User: The target is an acetyltransferase from Fructobacillus: MTITAKPGFFYYEQDGEKMGEVSYLTEDHGQVFTLYHTYVDPSLRGQNIAKNLVDAVVEKARNENKKVRPACRYAAVLFRRFPDDYADVALPAAEGHNKDSSAT

The starting nanobody, numbered sequentially along its chain, is: QVQLQESGGGLVQPGGSLRLSCAASGFTSRNNEMYWVRQAPEKGLEWVSTIDLKDGSTYYKDSVKGRFTVSRDNAKNTLYLQMNSLKPEDAAQYYCATFAKRGGTYESYRGQGTQVTVSS

Predicted complex (target, then binder):
């Protein structure tokens, strides 16, 4: 499996078609990767491709002495589910206050 | 066919408020994540906020938490960004964006943006 790095994203191709992508922005004076999107084509479920894409961002952060802020659902859930695996890079998820309203 | 159109930008003094709107069409908003990003002159693109339209989860850049609120009106397929206590560093071109599948390919889409200017 080959994951290709580009400025601001990593992607996976199969037969010339992009089948998965993780997108991030560099923030906080270059010290944080904010991971704001993760996608994998449904036909590739069960192959760990989404996790491998997130792990590519995490490994880049490790190599550059940066942190990762999960700002999408997949990454936020992944970091909560496996906190020991990401403890060295994980910032708290960027979750907001809107979802705690009982009236909605 | 995916179309996004931002509006609501303008000139405001520090401490003021603006509400940005993003009219969306060509996909169902219930199944997508939508984002607000911004770009100031000579700066890179900066993430501001995400809303997951499936469960309503929201995410905010630390510097805007407590000041900005993202929300949606599914009946109008419209995303909003309420911006309060605006600061000079919030001045930027603001874009709403989504990712959607078109023609078998997953692609990103954003509108032309709306300008927010903060000055005394």
């Amino acid at each position: 499996m080959t994951i290709t790095a580009k400025p601001g994203f990593f992607y996976y191709e199969q037969d010339g078609e992009k089948m998965g992508e993780v997108s991030y922005l560099t923030e906080d004076h270059g010290q944080v990767f904010t991971l704001y999107h993760t996608y994998v084509d449904p036909s590739l479920r069960g192959q760990n491709i989404a996790k491998n894409l997130v792990d590519a961002v995490v490994e880049k952060a490790r190599n550059e002495n940066k942190k990762v802020r999960p700002a999408c659902r997949y990454a936020a859930v992944l970091f909560r589910r496996f906190p020991d695996d990401y403890a060295d890079v994980a910032l708290p998820a960027a979750e907001g206050h809107n979802k705690d309203s009982s009236a909605t | 066919q995916v179309q996004l159109q931002e509006s609501g930008g303008g000139l405001v003094q520090p401490g003021g408020s603006l509400r940005l709107s993003c009219a969306a069409s060509g996909f169902t908003s219930r199944n997508n994540e939508m984002y607000w990003v911004r770009q100031a002159p000579e700066k890179g693109l900066e993430w501001v906020s995400t809303i997951d339209l499936k469960d309503g989860s929201t995410y905010y850049k630390d510097s805007v938490k407590g000041r900005f609120t993202v929300s949606r009106d599914n009946a109008k397929n419209t995303l909003y960004l309420q911006m309060n206590s605006l600061k000079p560093e919030d001045a930027a071109q603001y874009y709403c964006a989504t990712f959607a599948k078109r023609g078998g390919t997953y692609e990103s889409y954003r509108g032309q943006g709306t300008q927010v200017t903060v000055s005394s």

All structures and outcomes here are computed, with no experimental confirmation.

With binder edits Asn32 to Leu, Gly104 to Asn and Ser108 to Met, would it hold the target more firmly?

Model: No, about as firmly in the prediction, so the starting design stays. Asn104 gains contact with target Glu17, but positions 32 and 108 remain unengaged. Binder Lys65 gains a hydrogen bond while binder Glu33 loses one.

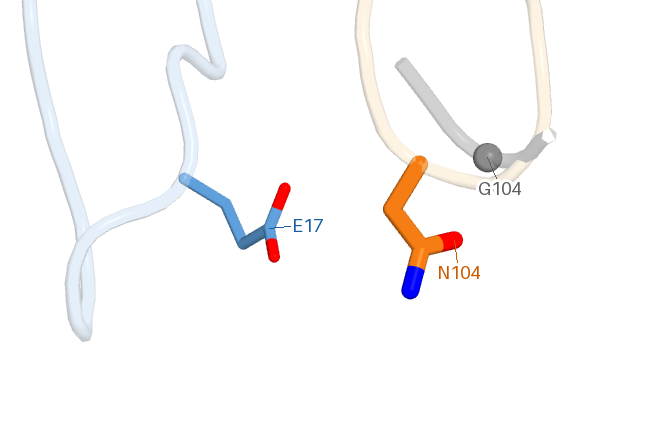
Gly104 to Asn beside target Glu17, with the old side chain gray, the new orange and the target blue. Each close-up shows one of several predicted models, with close polar atoms joined by dashes; a bond that most other predictions lack is treated as absent in the text.

User: Assume Tyr59 to Gln is introduced. Is binding predicted to drop?

Model: Yes, it is predicted to drop sharply. The tyrosine rests against target Ala71, Cys72, Ala94 and Glu95. With glutamine the binder cannot be placed reliably, suggesting that the ring is an anchor.

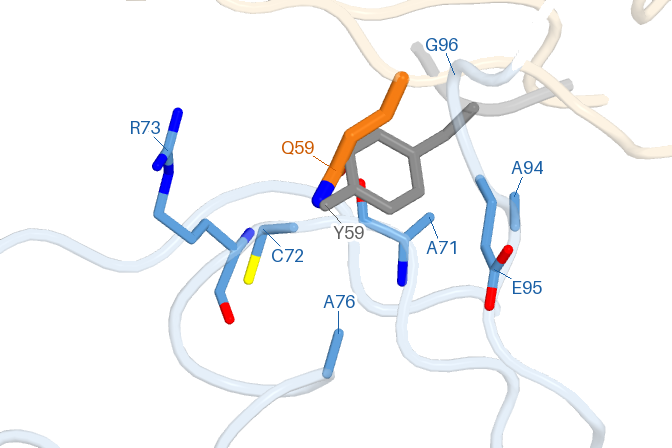
Tyr59 to Gln near target Ala71, Cys72, Ala94 and Glu95.

User: How does binding shift, if at all, with Tyr59 to His?

Model: Predicted binding shifts far downward, again without a dependable binding geometry. Histidine's smaller, more polar ring probably cannot replace tyrosine's packing.

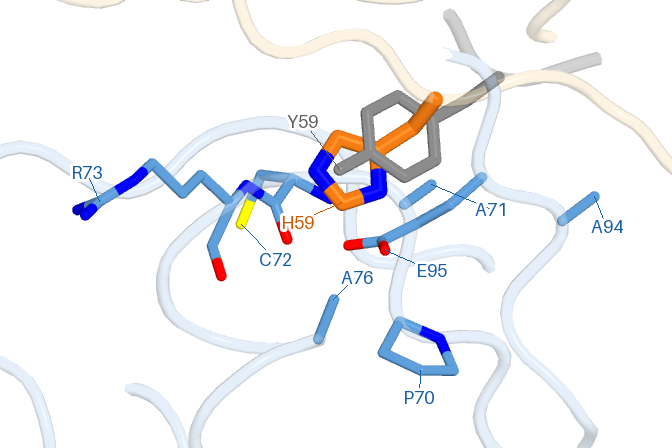
Tyr59 to His near target Ala71, Cys72 and Ala94.

User: Briefly, how do Asp52 to Tyr and Tyr59 to Lys change binding?

Model: They erode predicted binding. The binder sits differently: position 52 trades a glancing contact with target Arg73 for packing against target His37, while Lys59 only grazes target Cys72 and Arg73.

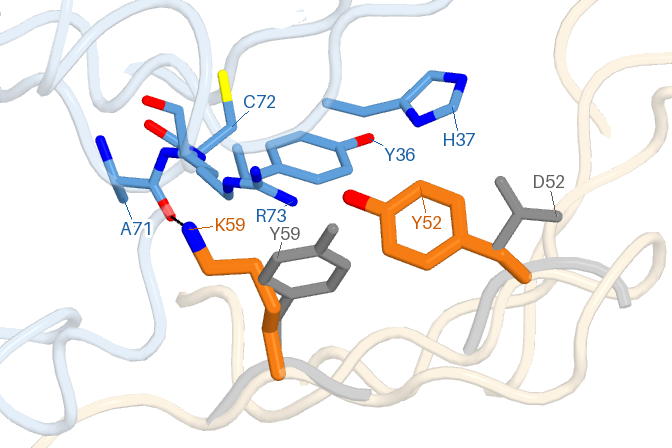
Asp52 to Tyr and Tyr59 to Lys near target His37, Cys72 and Arg73.

User: Do Gly56 to Ser, Phe99 to Thr and Gly104 to Asn strengthen, weaken or preserve binding?

Model: They greatly strengthen predicted binding, making this the best design so far. Phe99 lay against target Tyr36 and His37; the smaller, polar Thr99 hydrogen-bonds to His37 and meets target Tyr39. Asn104 reaches target Glu17, while Ser56 makes no lasting contact. Binder Glu33 and Thr50 gain hydrogen bonds to the target backbone, suggesting a closer fit, though no single edit can be credited.

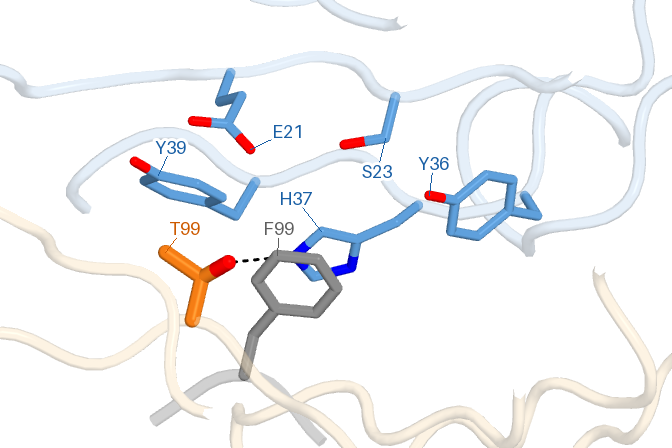
Phe99 to Thr near target Tyr36, His37 and Tyr39.

User: With Asp52 to Tyr added, would that design hold on more firmly?

Model: No, far less firmly in the prediction. Tyrosine keeps contact with target Arg73 and hydrogen-bonds to its backbone, but the binder moves, and its Glu33 and Tyr35 lose packing against target His37. A small acid may suit the positive arginine better.

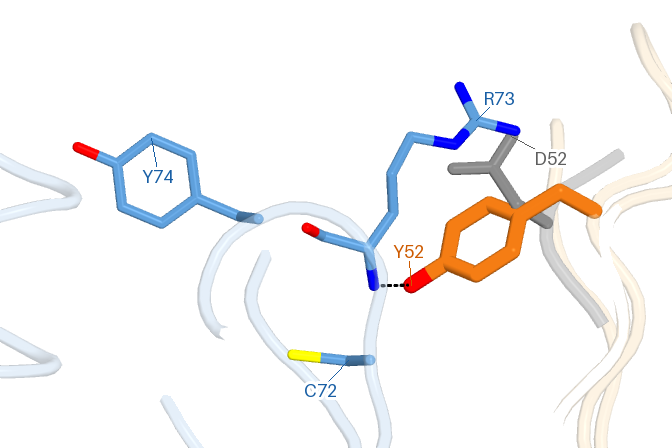
Asp52 to Tyr near target Cys72, Arg73 and Tyr74.

User: Assume Tyr59 to Arg, Lys101 to Arg and Tyr106 to Lys. Is binding predicted to drop?

Model: Yes, a steep drop is predicted, with no trustworthy placement. The edits replace Tyr59's broad packing surface, Lys101's salt bridge to target Asp41 and Tyr106's ring against target Met19 and Tyr39, so their effects cannot be separated.

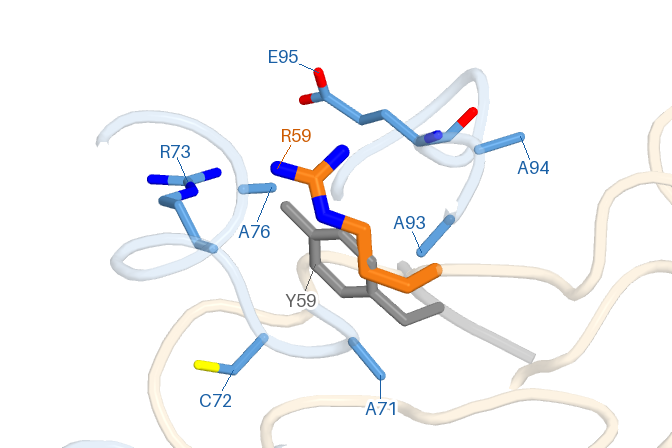
Tyr59 to Arg near target Arg73, Ala76 and Glu95.

User: How does binding shift, if at all, with Ser108 to Met alone?

Model: Predicted binding shifts upward, giving the new best design so far. Serine only brushed target Glu21; methionine lays its hydrophobic chain against target Leu25 and Tyr36, and its backbone hydrogen-bonds to Tyr36. The binder resettles, its Arg30 forming a salt bridge with target Glu21 and its Asn32 bonding to target Thr38's backbone. Met108 was unengaged in the first variant, so its benefit seems to depend on context.

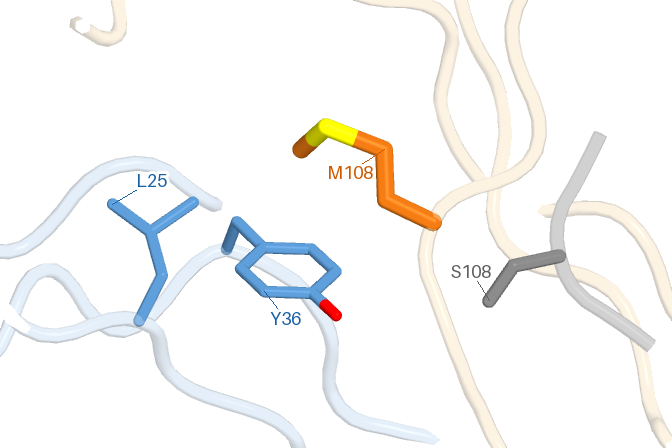
Ser108 to Met near target Leu25 and Tyr36.

User: How do Glu33 to Tyr, Thr99 to Phe and Met108 to Pro change binding?

Model: They severely erode modelled binding. Both new aromatic rings touch target His37, but Glu33's hydrogen bonds to target His37 and Thr38 disappear. Pro108 disengages, and binder Arg30 loses its salt bridge.

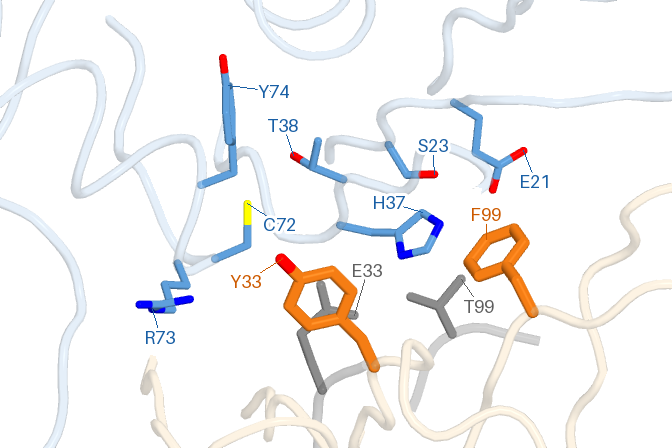
Glu33 to Tyr and Thr99 to Phe near target Glu21, His37 and Thr38.

User: What is your estimate for Tyr35 to Gln, Asp55 to Pro and Tyr106 to Val?

Model: Expected binding weakens greatly. Gln35 still engages target Tyr36, but Pro55 gives up the salt bridge to target Arg73. Val106 meets only target Pro7, whereas tyrosine covered target Phe9, Lys18 and Glu21.

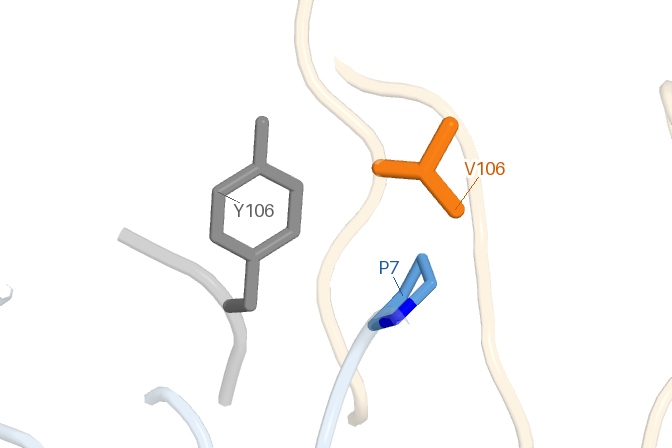
Tyr106 to Val near target Pro7.

User: With Arg30 to Leu, would the binder hold on more firmly?

Model: No, less firmly, as modelled. Arginine pairs with target Glu21 and leans on target Tyr39. Uncharged leucine does neither, and the binder shifts.

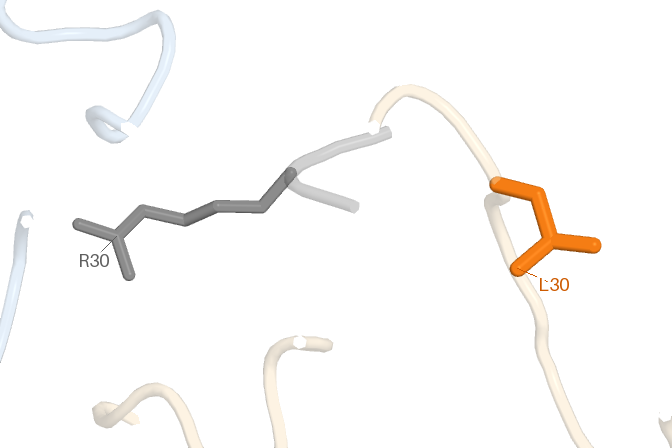
Arg30 to Leu, with no target residue near enough to draw.

User: Assume Asn32 to Gln, Ile51 to Asn and Glu107 to Trp. Is binding predicted to drop?

Model: Yes, a large drop is predicted. The longer Gln32 misses asparagine's hydrogen bond to target Thr38's backbone, and Trp107 loses a faint contact with target Tyr36. Position 51 has no stable target contact either way, so contacts cannot explain its role.

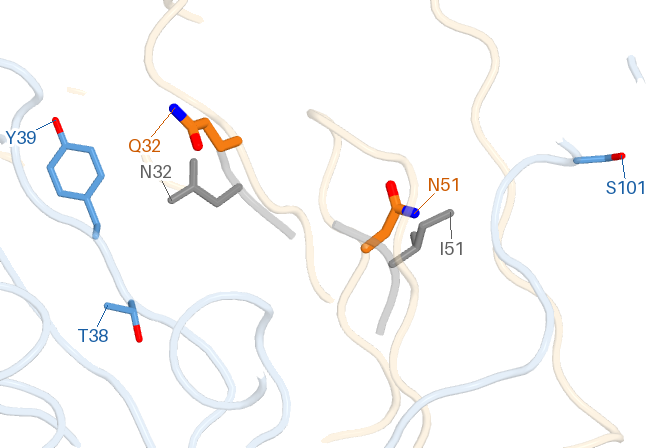
Asn32 to Gln and Ile51 to Asn, with target Thr38 and Tyr39.

User: How does binding shift, if at all, with Asn32 to Leu, Glu33 to Tyr and Asn104 to Gly?

Model: Computed binding shifts downward. The old residues' hydrogen bonds to target Thr38, His37 and Lys18 are lost. Leu32 packing against target Tyr39 and Tyr33 bonding to target Arg73's backbone apparently do not compensate.

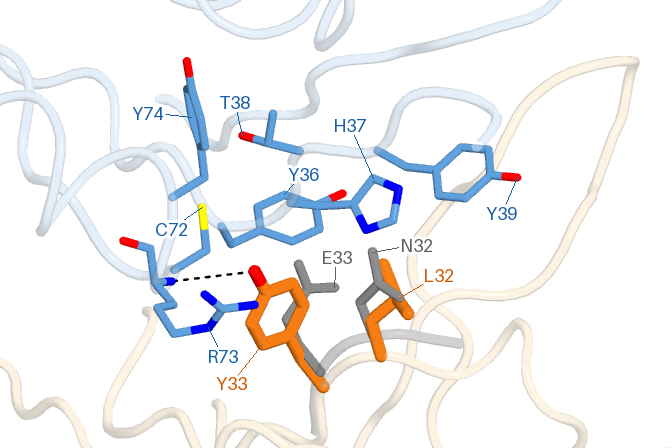
Asn32 to Leu and Glu33 to Tyr near target His37, Tyr39 and Arg73.

User: What do Tyr35 to Phe and Glu107 to Tyr do to binding?

Model: They heavily erode predicted binding. Phe35 still lies against target Tyr36 but lacks the hydroxyl to bond with its backbone, and Tyr107 finds no partner. The binder moves, breaking its Arg30 and Asn32 contacts.

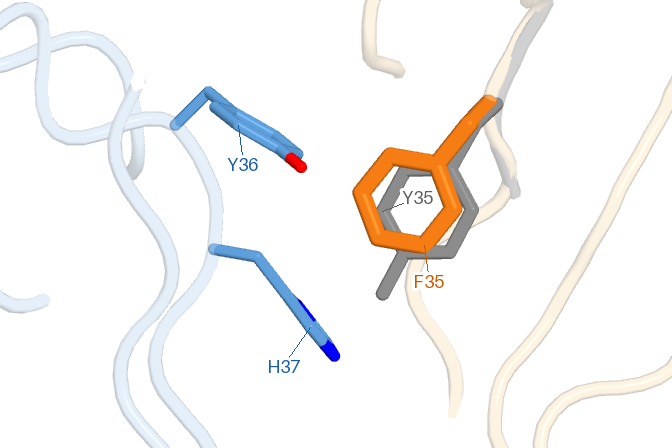
Tyr35 to Phe near target Tyr36 and His37.

User: Does Met108 to Pro alone strengthen, weaken or preserve binding?

Model: It weakens binding, by this prediction. Packing against target Leu25 and Tyr36 and the backbone hydrogen bond give way to a light touch on target Lys18. Proline's rigid ring and missing backbone NH are plausible causes.

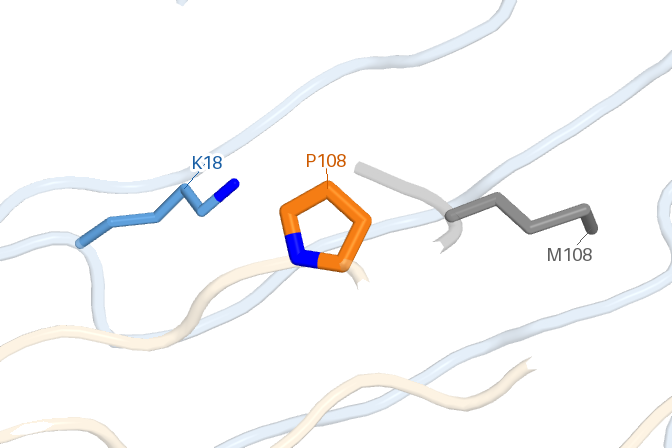
Met108 to Pro near target Lys18.

User: With Arg30 to Phe, would the binder grip more firmly?

Model: No, a much looser grip is predicted. The ring meets target Pro42 instead of Glu21 and Tyr39, and binder Asn32 and Tyr35 lose their bonds to the target backbone. As with leucine, the lost positive charge probably matters.

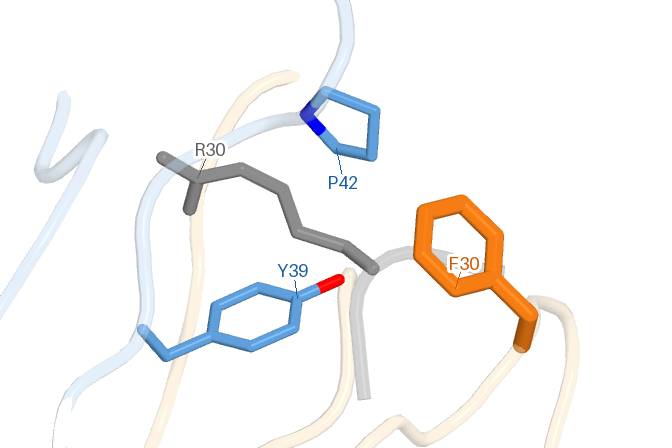
Arg30 to Phe near target Tyr39 and Pro42.

User: Assume Thr99 to Asn and Asn104 to Asp. Is binding predicted to drop?

Model: Yes, it is predicted to fall sharply. Position 99 leaves target His37 for target Phe9 and Glu21. Asp104 loses the hydrogen bond to target Lys18 and only skims target Tyr11 and the like-charged Glu13.

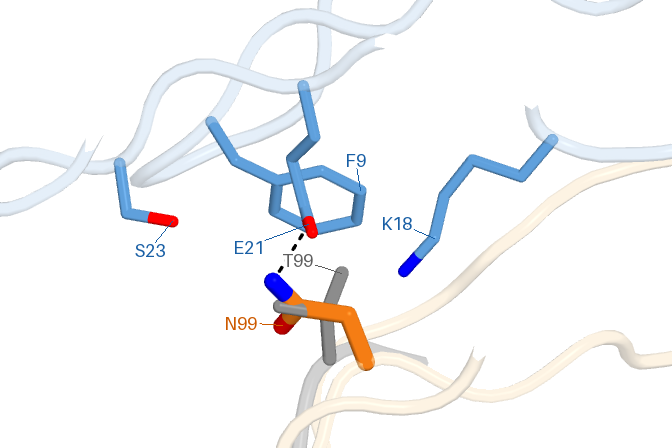
Thr99 to Asn near target Phe9 and Glu21.

User: How does binding shift, if at all, with Ala100 to Gly and Lys101 to Gln?

Model: Predicted binding shifts upward, and both edits are kept. Neither old residue engaged the target steadily. Now Gln101 grazes target Lys18 and binder Glu107 settles against target Phe9, while Gly100 remains unengaged. These small changes do not clearly explain the gain.

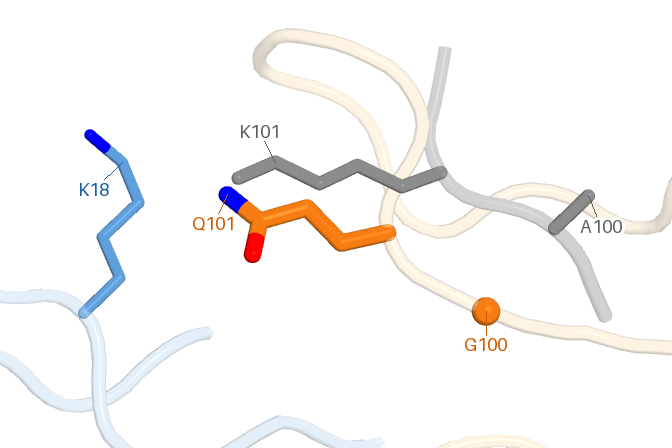
Ala100 to Gly and Lys101 to Gln, with target Lys18.

User: Which design is best overall?

Model: The last variant, predicted to bind far better than the start. It carries Gly56 to Ser, Phe99 to Thr, Ala100 to Gly, Lys101 to Gln, Gly104 to Asn and Ser108 to Met.

Its sequence is: QVQLQESGGGLVQPGGSLRLSCAASGFTSRNNEMYWVRQAPEKGLEWVSTIDLKDSSTYYKDSVKGRFTVSRDNAKNTLYLQMNSLKPEDAAQYYCATTGQRGNTYEMYRGQGTQVTVSS

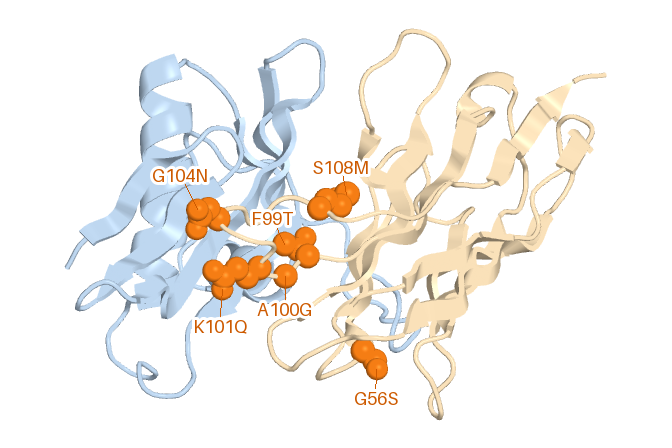
The final complex, with the target pale blue, the binder pale orange and changed side chains as orange spheres.

User: What does this target want from a binder?

Model: From single edits, the predictions favor tyrosine at binder position 59 against target Arg73, Ala76 and Glu95, arginine at 30 for target Glu21, a small acid at 52 for target Arg73, and a flexible hydrophobic methionine at 108 against target Tyr36.

Less certainly, combined edits favor binder Asn32, Glu33 and Tyr35 hydrogen-bonding along the target strand from Tyr36 to Thr38. They also favor a compact threonine at 99 by target His37, an acid at 55 for target Arg73, and tyrosine at 106 over target Phe9.

The predictions argue against replacing binder Tyr59, putting hydrophobic residues at 30, a bulky ring at 52 or proline at 108, and trading hydrogen bonds to that strand for packing alone.